The target is a solute-binding protein family 3/N-terminal domain-containing protein from Oceanospirillaceae.

Target sequence: MMLSRVASVFLLYLWMLPVWSGEVITLVTHEYKPYSWVDNASGEVKGLTVEIANLMFERAKVKKSWKIMPSKRAYNYAKSKSNTCIFPLQRNQEREADFKWVGPIMINKYAFYTLADADIALETLEDVKKYTVVTYLGSGLREYLSGFGINTIEALKDEVAATMVSIGRVPVWATDVFSAPYTIGQQTKAFDEEYVFFTSLSAMACHRGMSDEMVNRLQSELTQLYKTQEIAKIVRRYER

Starting minibinder: MSFSEFEIEERLAEIEEKIINGESQSDIEAPLLLLFIRVGDWKLMQELIQRVVKLQNPLKRRRRRRRRRR

Structure prediction before any mutation:
């Protein structure tokens, strides 16, 4: 009789155990202005992608923490670590089965840039084959352009790539259209945007073990942020 | 909920008009991304982006040629 009362109380106690609701989702990204960077004075993560994600997670009532790391490491980290998402990440066929996706969140456009005074006109990839192109390490653009027989070199950072063109070492720069004004603003020479040669859809990519309920909740909040024009307001503050 | 092809073309025509009128990138891309979220087919989304970008490319070339004439 005493043993059955203890067993009954124990079973009720097990059903009343708190759900593990305090898990923190790790968000990984790389440093790339104006999308994301670490503010040196405060140590806080800032930028366009950071504001979008912070608002989305706040509305979903989901805790998160940011980790900044090089682009390739961020990708491998999110692929291998539970409760982890990478944002932004290009969604493509090779990656489709590797993650659970929330998005699309951004359209990324990539264009060729030349010095305004260089008298170079680029309208097709065939035109570009005559020149060496510089892009930044980890952009994925060298791999893409090499598929068309375009001679491509990589700089450690996009600012360095732009500088190589400014000083006449490389005639063509391939980079992201949204970020290019920020990088050009640090240069003393004027650049022309030739044309957009590649586009991608970026999304948040979550580890495959992420629950479908969590992914759907994040997707629902993203959809609402677009419907209420909150994301458009954020993006407008970063447009140049 | 899935969109019909007719509804997709109507939304795209509105977006193309925004491009022709010179509206901001955020004003063009926000409704496009909302359309994509509702469509839910990322391969179709990728195809539709190419159409939008091709329209924007000719406009940028015309603007650059005007500056060079000066």
């Amino acid at each position: 009789m005493m043993l059955s009362r203890v067993a009954s109380v124990f079973l009720l106690y097990l059903w009343m155990l708190p759900v593990w609701s305090g898990e923190v989702i790790t968000l990984v990204t790389h440093e790339y202005k104006p999308y994301s960077w670490v503010d040196n004075a405060s140590g806080e993560v800032k930028g366009l992608t950071v504001e979008i994600a912070n608002l989305m997670f706040e509305r979903a009532k989901v805790k998160k923490s940011w980790k900044i790391m090089p682009s390739k490491r961020a990708y491998n980290y999110a692929k291998s670590k539970s409760n982890t998402c990478i944002f932004p990440l290009q969604r493509n066929q090779e990656r489709e089965a590797d993650f659970k996706w929330v998005g699309p969140i951004m359209i990324n456009k990539y264009a060729f840039y030349t010095l305004a005074d260089a008298d170079i006109a680029l309208e097709t990839l065939e035109d570009v084959k005559k020149y060496t192109v510089v892009t930044y390490l980890g952009s994925g653009l060298r791999e893409y352009l090499s598929g068309f027989g375009i001679n491509t070199i990589e700089a450690l950072k996009d600012e360095v790539a732009a500088t190589m063109v400014s000083i006449g070492r490389v005639p063509v720069w391939a980079t992201d259209v949204f970020s290019a004004p920020y990088t050009i603003g640090q240069q003393t020479k004027a650049f022309d945007e030739e044309y957009v040669f590649f586009t991608s859809l970026s999304a948040m990519a979550c580890h495959r073990g992420m629950s479908d309920e969590m992914v759907n909740r994040l997707q629902s909040e993203l959809t609402q942020l677009y419907k209420t024009q909150e994301i458009a307001k954020i993006v407008r503050r970063y447009e140049r | 909920m899935s969109f019909s092809e007719f509804e997709i073309e109507e939304r795209l025509a509105e977006i193309e008009e925004k491009i022709i009128n010179g509206e901001s990138q955020s004003d063009i891309e926000a409704p496009l991304l909302l359309l994509f979220i509702r469509v839910g087919d990322w391969k179709l989304m990728q195809e539709l982006i190419q159409r939008v970008v091709k329209l924007q490319n000719p406009l940028k070339r015309r603007r650059r040629r005007r500056r060079r004439r000066r």

All structures and binding outcomes here are computed predictions, not measurements.

Q: Binder R67, in helix 3, makes no lasting contact with the target. What does the substitution R67Q do?

A: Predicted affinity is essentially unchanged, so the starting design remains the parent sequence. Q67 finds no partner either, which suggests that this charge contributes little.

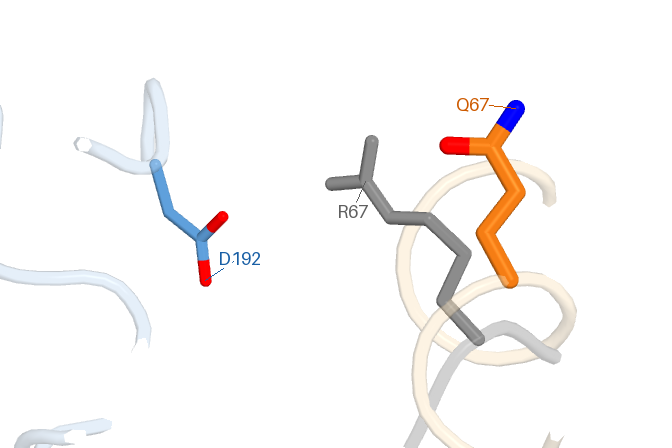
R67Q near target D192, with the old side chain gray, the new one orange and target residues blue. In every panel, a dashed line is a polar contact in that particular model; the text goes by what most predictions agree on, which may be fewer bonds.

Q: In helix 2, binder A30 grazes target Y226 and A232, and F36 rests on target P104 and L201. In helix 3, R61 lies against target E123. How does A30Q+F36L+R61M fare?

A: It scores level with the parent sequence and is not kept. Q30 hydrogen-bonds to the target Y226 backbone, L36 retains the same partners, and M61 only brushes E123. Binder E29 loses its salt bridge to target K109, which hydrogen-bonds to binder Q25 instead. Gains and losses may cancel.

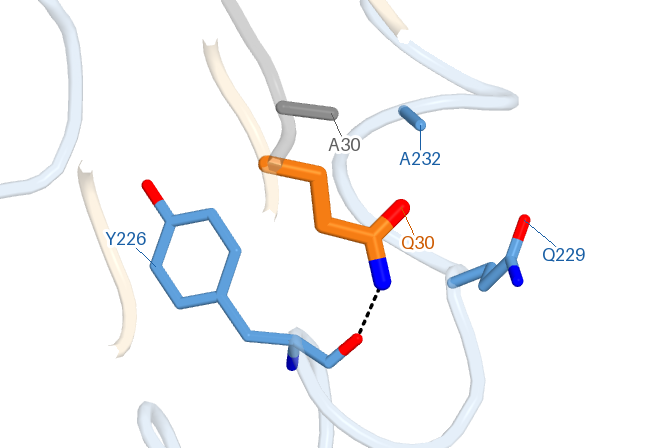
A30Q with target Y226, Q229 and A232.

Q: Binder E29 touches target I107 as well as pairing with K109, and binder R61 meets target E123. What follows from E29N+R61E?

A: Predicted affinity holds steady, and the parent sequence stays. N29 keeps I107 but not the salt bridge, and E61 hardly reaches E123. Binder Q25 again bonds to target K109, perhaps compensating.

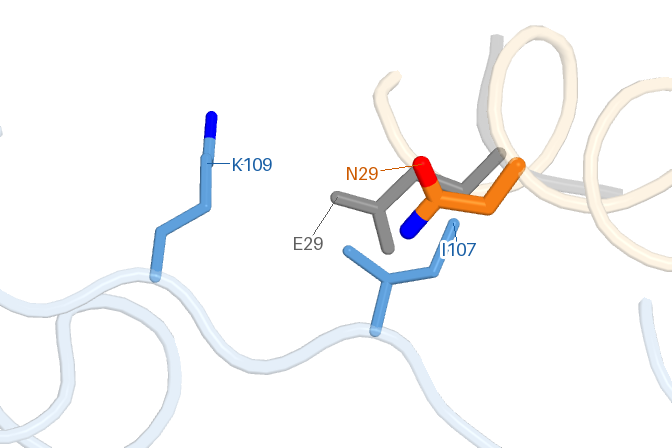
E29N with target I107 and K109.

Q: E29Q+M45K+R61Q changes the same two positions along with binder M45, which sits on target P104 and L201. What happens?

A: Predicted affinity decreases, and the set is dropped. Q29 and Q61 only skim the target, the K109 salt bridge disappears, and K45 keeps L201 but loses P104. Looser nonpolar packing is a plausible cause, though no single substitution can be blamed.

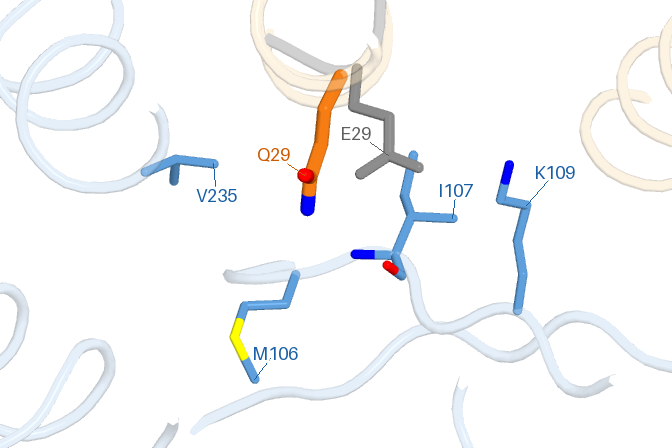
E29Q with target M106, I107, K109 and V235.

Q: Binder L34, in helix 2, leans on Y226 and K227 of a target helix. What is the effect of L34Y?

A: It scores above the parent sequence and replaces it. Y34 has the same partners, and its broad ring may fit better against an aromatic neighbor and a lysine's hydrocarbon stem. Nearby, binder S26 and A30 gain contact with target R236 and A232, while helix 3 loses contacts with target T199 and K109.

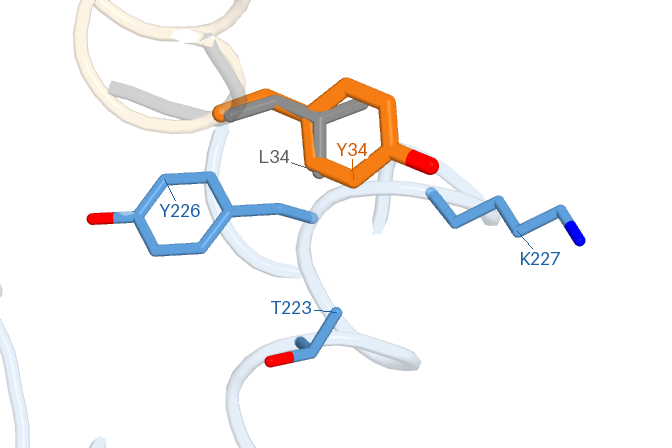
L34Y with target T223, Y226 and K227.

Q: Binder D27, in helix 2, forms a salt bridge with target R236. How does D27T compare?

A: It scores below the parent sequence, so D27 stays. The neutral threonine makes no stable contact, and the lost charge pair is the likely cost.

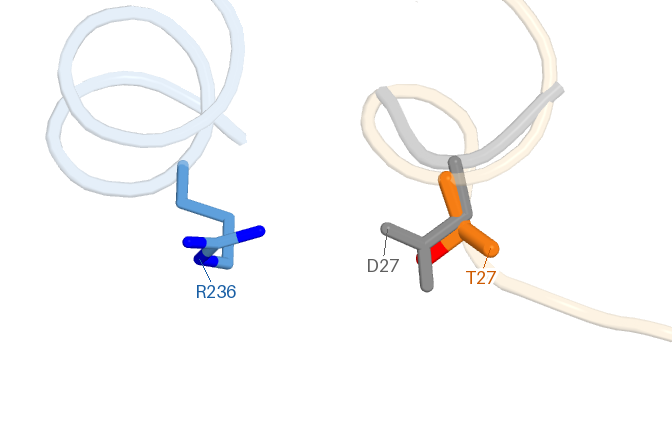
D27T with target R236.

Q: Binder S26 touches target V235 and R236 and hydrogen-bonds to E239. Further along helix 2, I37 nestles against target P104, L222, T223 and Y226. What comes of S26L+I37S?

A: Predicted affinity increases, and both substitutions carry forward. L26 spreads over target A232, V235, R236 and E239. S37 gives up P104 and L222 but hydrogen-bonds to T223, which binder Y34 and R38 now touch too. Wider nonpolar coverage, a closer polar fit or both may outweigh the loss of binder D27's salt bridge in this model.

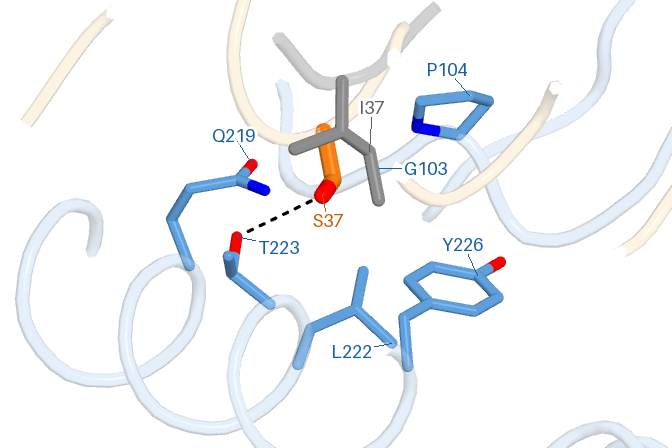
I37S with target P104, Q219, L222, T223 and Y226.

Q: Binder A30 just reaches target A232. In helix 3, K43 has no steady partner and I49 contacts target I107 and T199. Where does A30L+K43R+I49L land?

A: Scoring above the parent sequence, it takes over that role. L30 settles on A232, L49 extends its reach to target S200 and L201, and R43 stays free. Binder D27 also regains its salt bridge. The leucines probably fill the interface better, although their effects are not isolated.

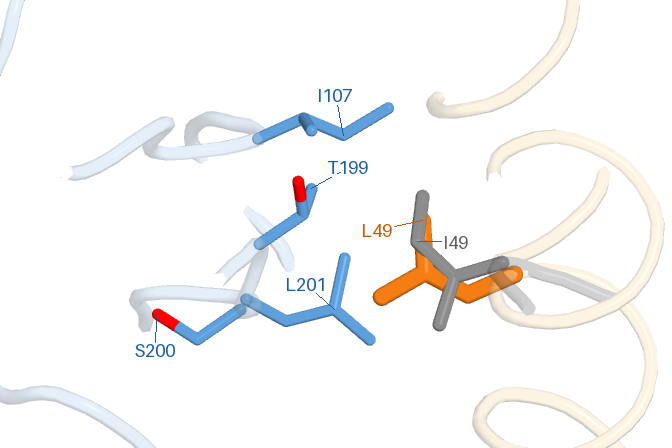
I49L with target I107, T199, S200 and L201.

Q: Binder E29 still rests on target I107 and pairs with K109. What does E29M do alone?

A: Predicted affinity decreases sharply, and E29 is retained. M29 touches both residues but cannot form a salt bridge. The binder shifts, and its R64 and R65 lose salt bridges to target E194 and E123. E29 may help set the binder's placement, but the tolerated E29N combination suggests that lost charge is not the whole explanation.

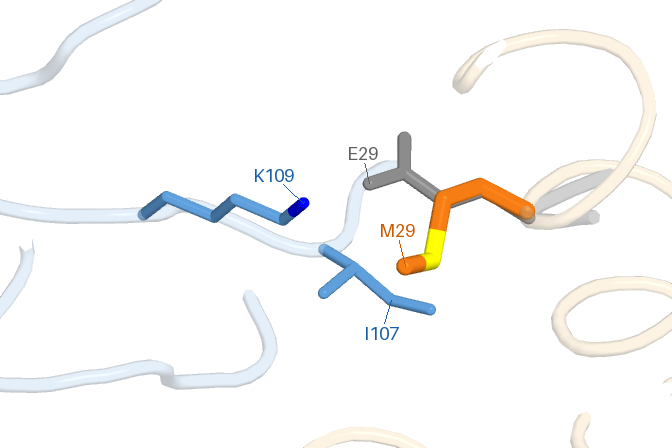
E29M with target I107 and K109.

Q: Binder L33 lies across target P104, I105, M106, I107 and Y226, while binder S37 hydrogen-bonds to target Q219 and T223. What about L33I+S37L?

A: The pair scores about the same as the parent sequence and is set aside. I33 keeps the same partners, and L37 trades hydrogen bonds for packing against target G103, P104 and L222. Position 37 appears to accept either kind of interaction.

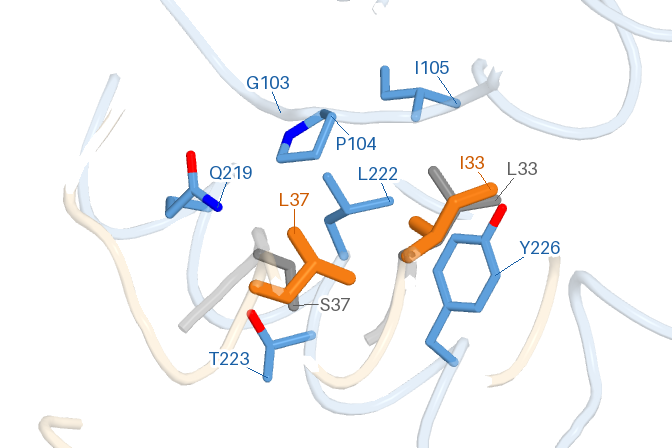
L33I+S37L with target G103, P104, I105, L222, T223 and Y226.

Q: Binder L26 covers target V235, R236 and E239, binder M45 sits on target P104 and L201, and binder K60 grazes target V196. How does L26M+M45R+K60R perform?

A: Predicted affinity shows no clear change, so the parent sequence stands. M26 covers the same patch, and R60 has no lasting contact. R45 loses methionine's packing and approaches the like-charged target R91. The contacts do not explain why that is tolerated.

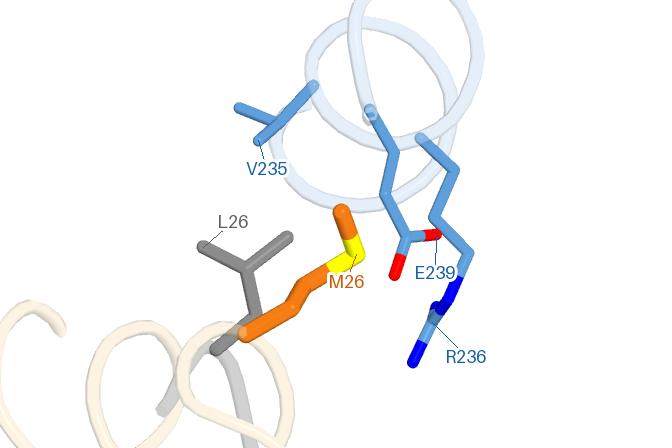
L26M with target V235, R236 and E239.

Q: Binder E29 pairs with target K109, and R68, near the end of helix 3, pairs with target E194. What results from E29Y+R68M?

A: It roughly ties with the parent sequence and is not adopted. Y29 touches only target I107, M68 is unengaged, and the binder shifts, separating its R64 from E194. These losses resemble those with E29M, so broken salt bridges alone cannot account for the different outcomes.

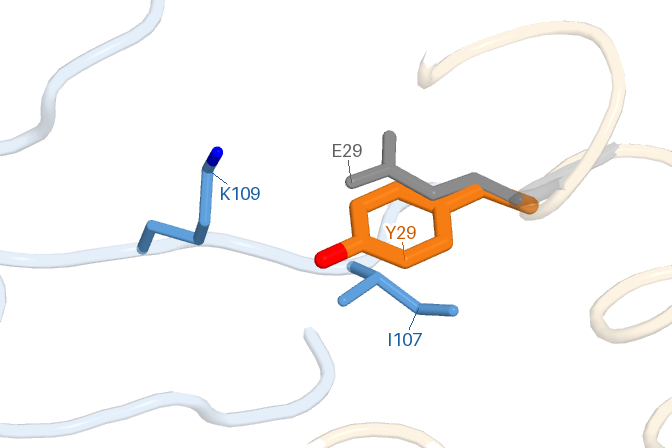
E29Y with target I107 and K109.

Q: Starting from those same salt bridges to target K109 and E194, what does E29L+R68Y bring?

A: Predicted affinity decreases, and neither substitution is kept. L29 retains target I107, while Y68 meets target Y113, P181 and I184 and makes a backbone hydrogen bond with F191. The binder again moves, and its R64 leaves E194. The new placement may fit less well, but either substitution could be responsible.

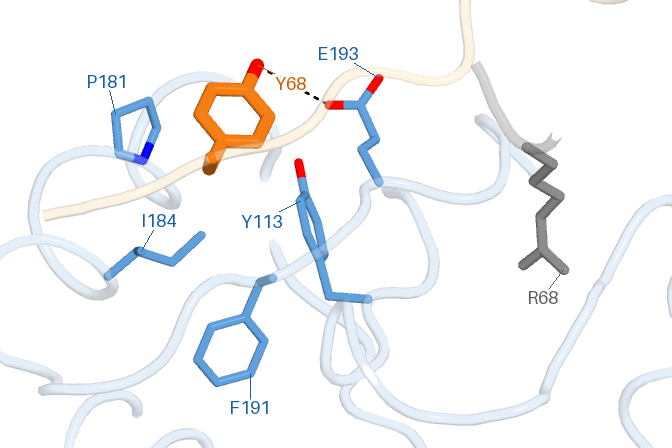
R68Y with target Y113, P181, I184 and F191, the old binder overlaid on the new pose.

Q: Binder R64 hydrogen-bonds to the backbone of target E193 and E194 and forms a salt bridge with E194. What is the outcome of R64T?

A: Predicted affinity stays about level, and the parent sequence is unchanged. T64 has no steady partner, and binder R65 and R68 lose their salt bridges too. These charge pairs seem to add little, perhaps because water competes for them at the interface's edge.

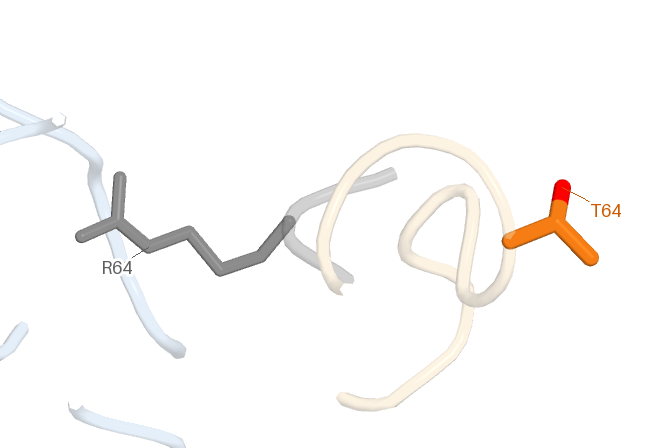
R64T with the old binder overlaid on the new pose and no target residue near enough to draw.

Q: Binder Q50, in helix 3, lightly touches target T199. How does Q50D score?

A: It is on a par with the parent sequence and is not carried forward. The shorter D50 makes no stable contact. Binder R65 and R68 again lose their salt bridges, consistent with a minor role for the tail.

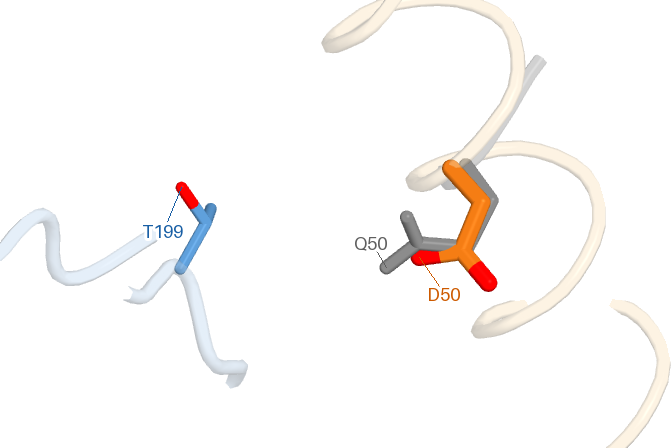
Q50D with target T199.

Q: Binder L30 rests on target A232. What does L30Q change?

A: Predicted affinity is much the same, so L30 stays. Q30 contacts target I231 and A232 and hydrogen-bonds to the A232 backbone, which may make up for its lower hydrophobicity. In the binder's tail, R66 replaces R64 as a partner of target E194.

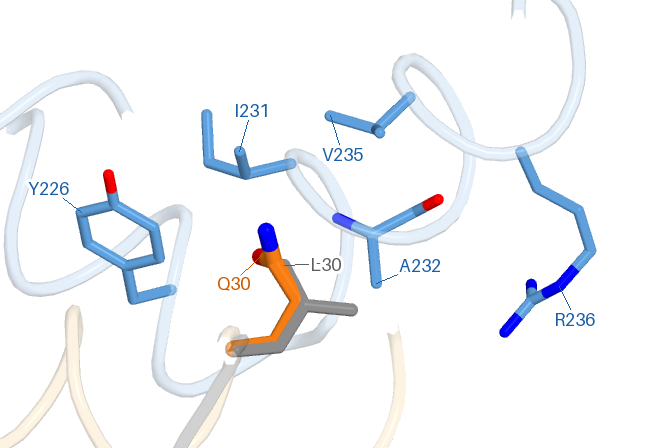
L30Q with target Y226, I231, A232, V235 and R236.

The best design comes from round 8. It carries S26L+A30L+L34Y+I37S+K43R+I49L and scores far above the start, with a confidently predicted interface.

Final sequence: MSFSEFEIEERLAEIEEKIINGESQLDIELPLLYLFSRVGDWRLMQELLQRVVKLQNPLKRRRRRRRRRR

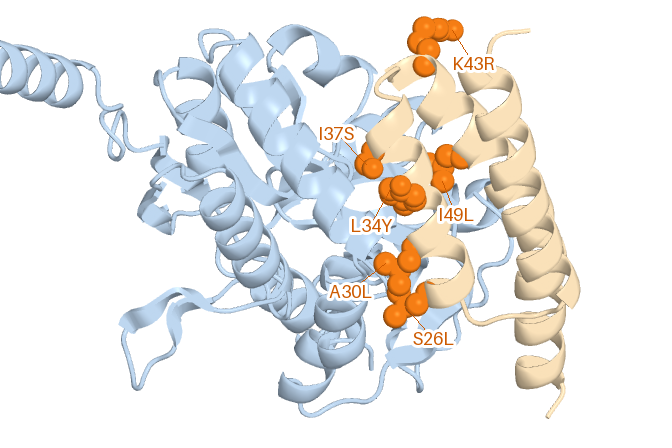
The final complex, with the target pale blue, the binder pale orange and side chains that differ from the start as orange spheres.

The predictions favor a binder that covers target P104 to I107 and L201 with nonpolar side chains, here L32, L33, F36, M45 and L49. Against the target's helices, the clearest preferences are tyrosine at binder position 34, beside target Y226 and K227, and aspartate at 27, opposite target R236. Leucines at binder positions 26, 30 and 49 and serine at 37 belong to favorable combinations, though 26, 30 and 37 also accept alternatives.

Glutamate is the safest modelled choice at binder position 29, facing target K109, even though asparagine and tyrosine are tolerated in combinations. The predictions argue most strongly against methionine there, and also against threonine at 27. They give little weight to the salt bridges of the binder's arginine tail.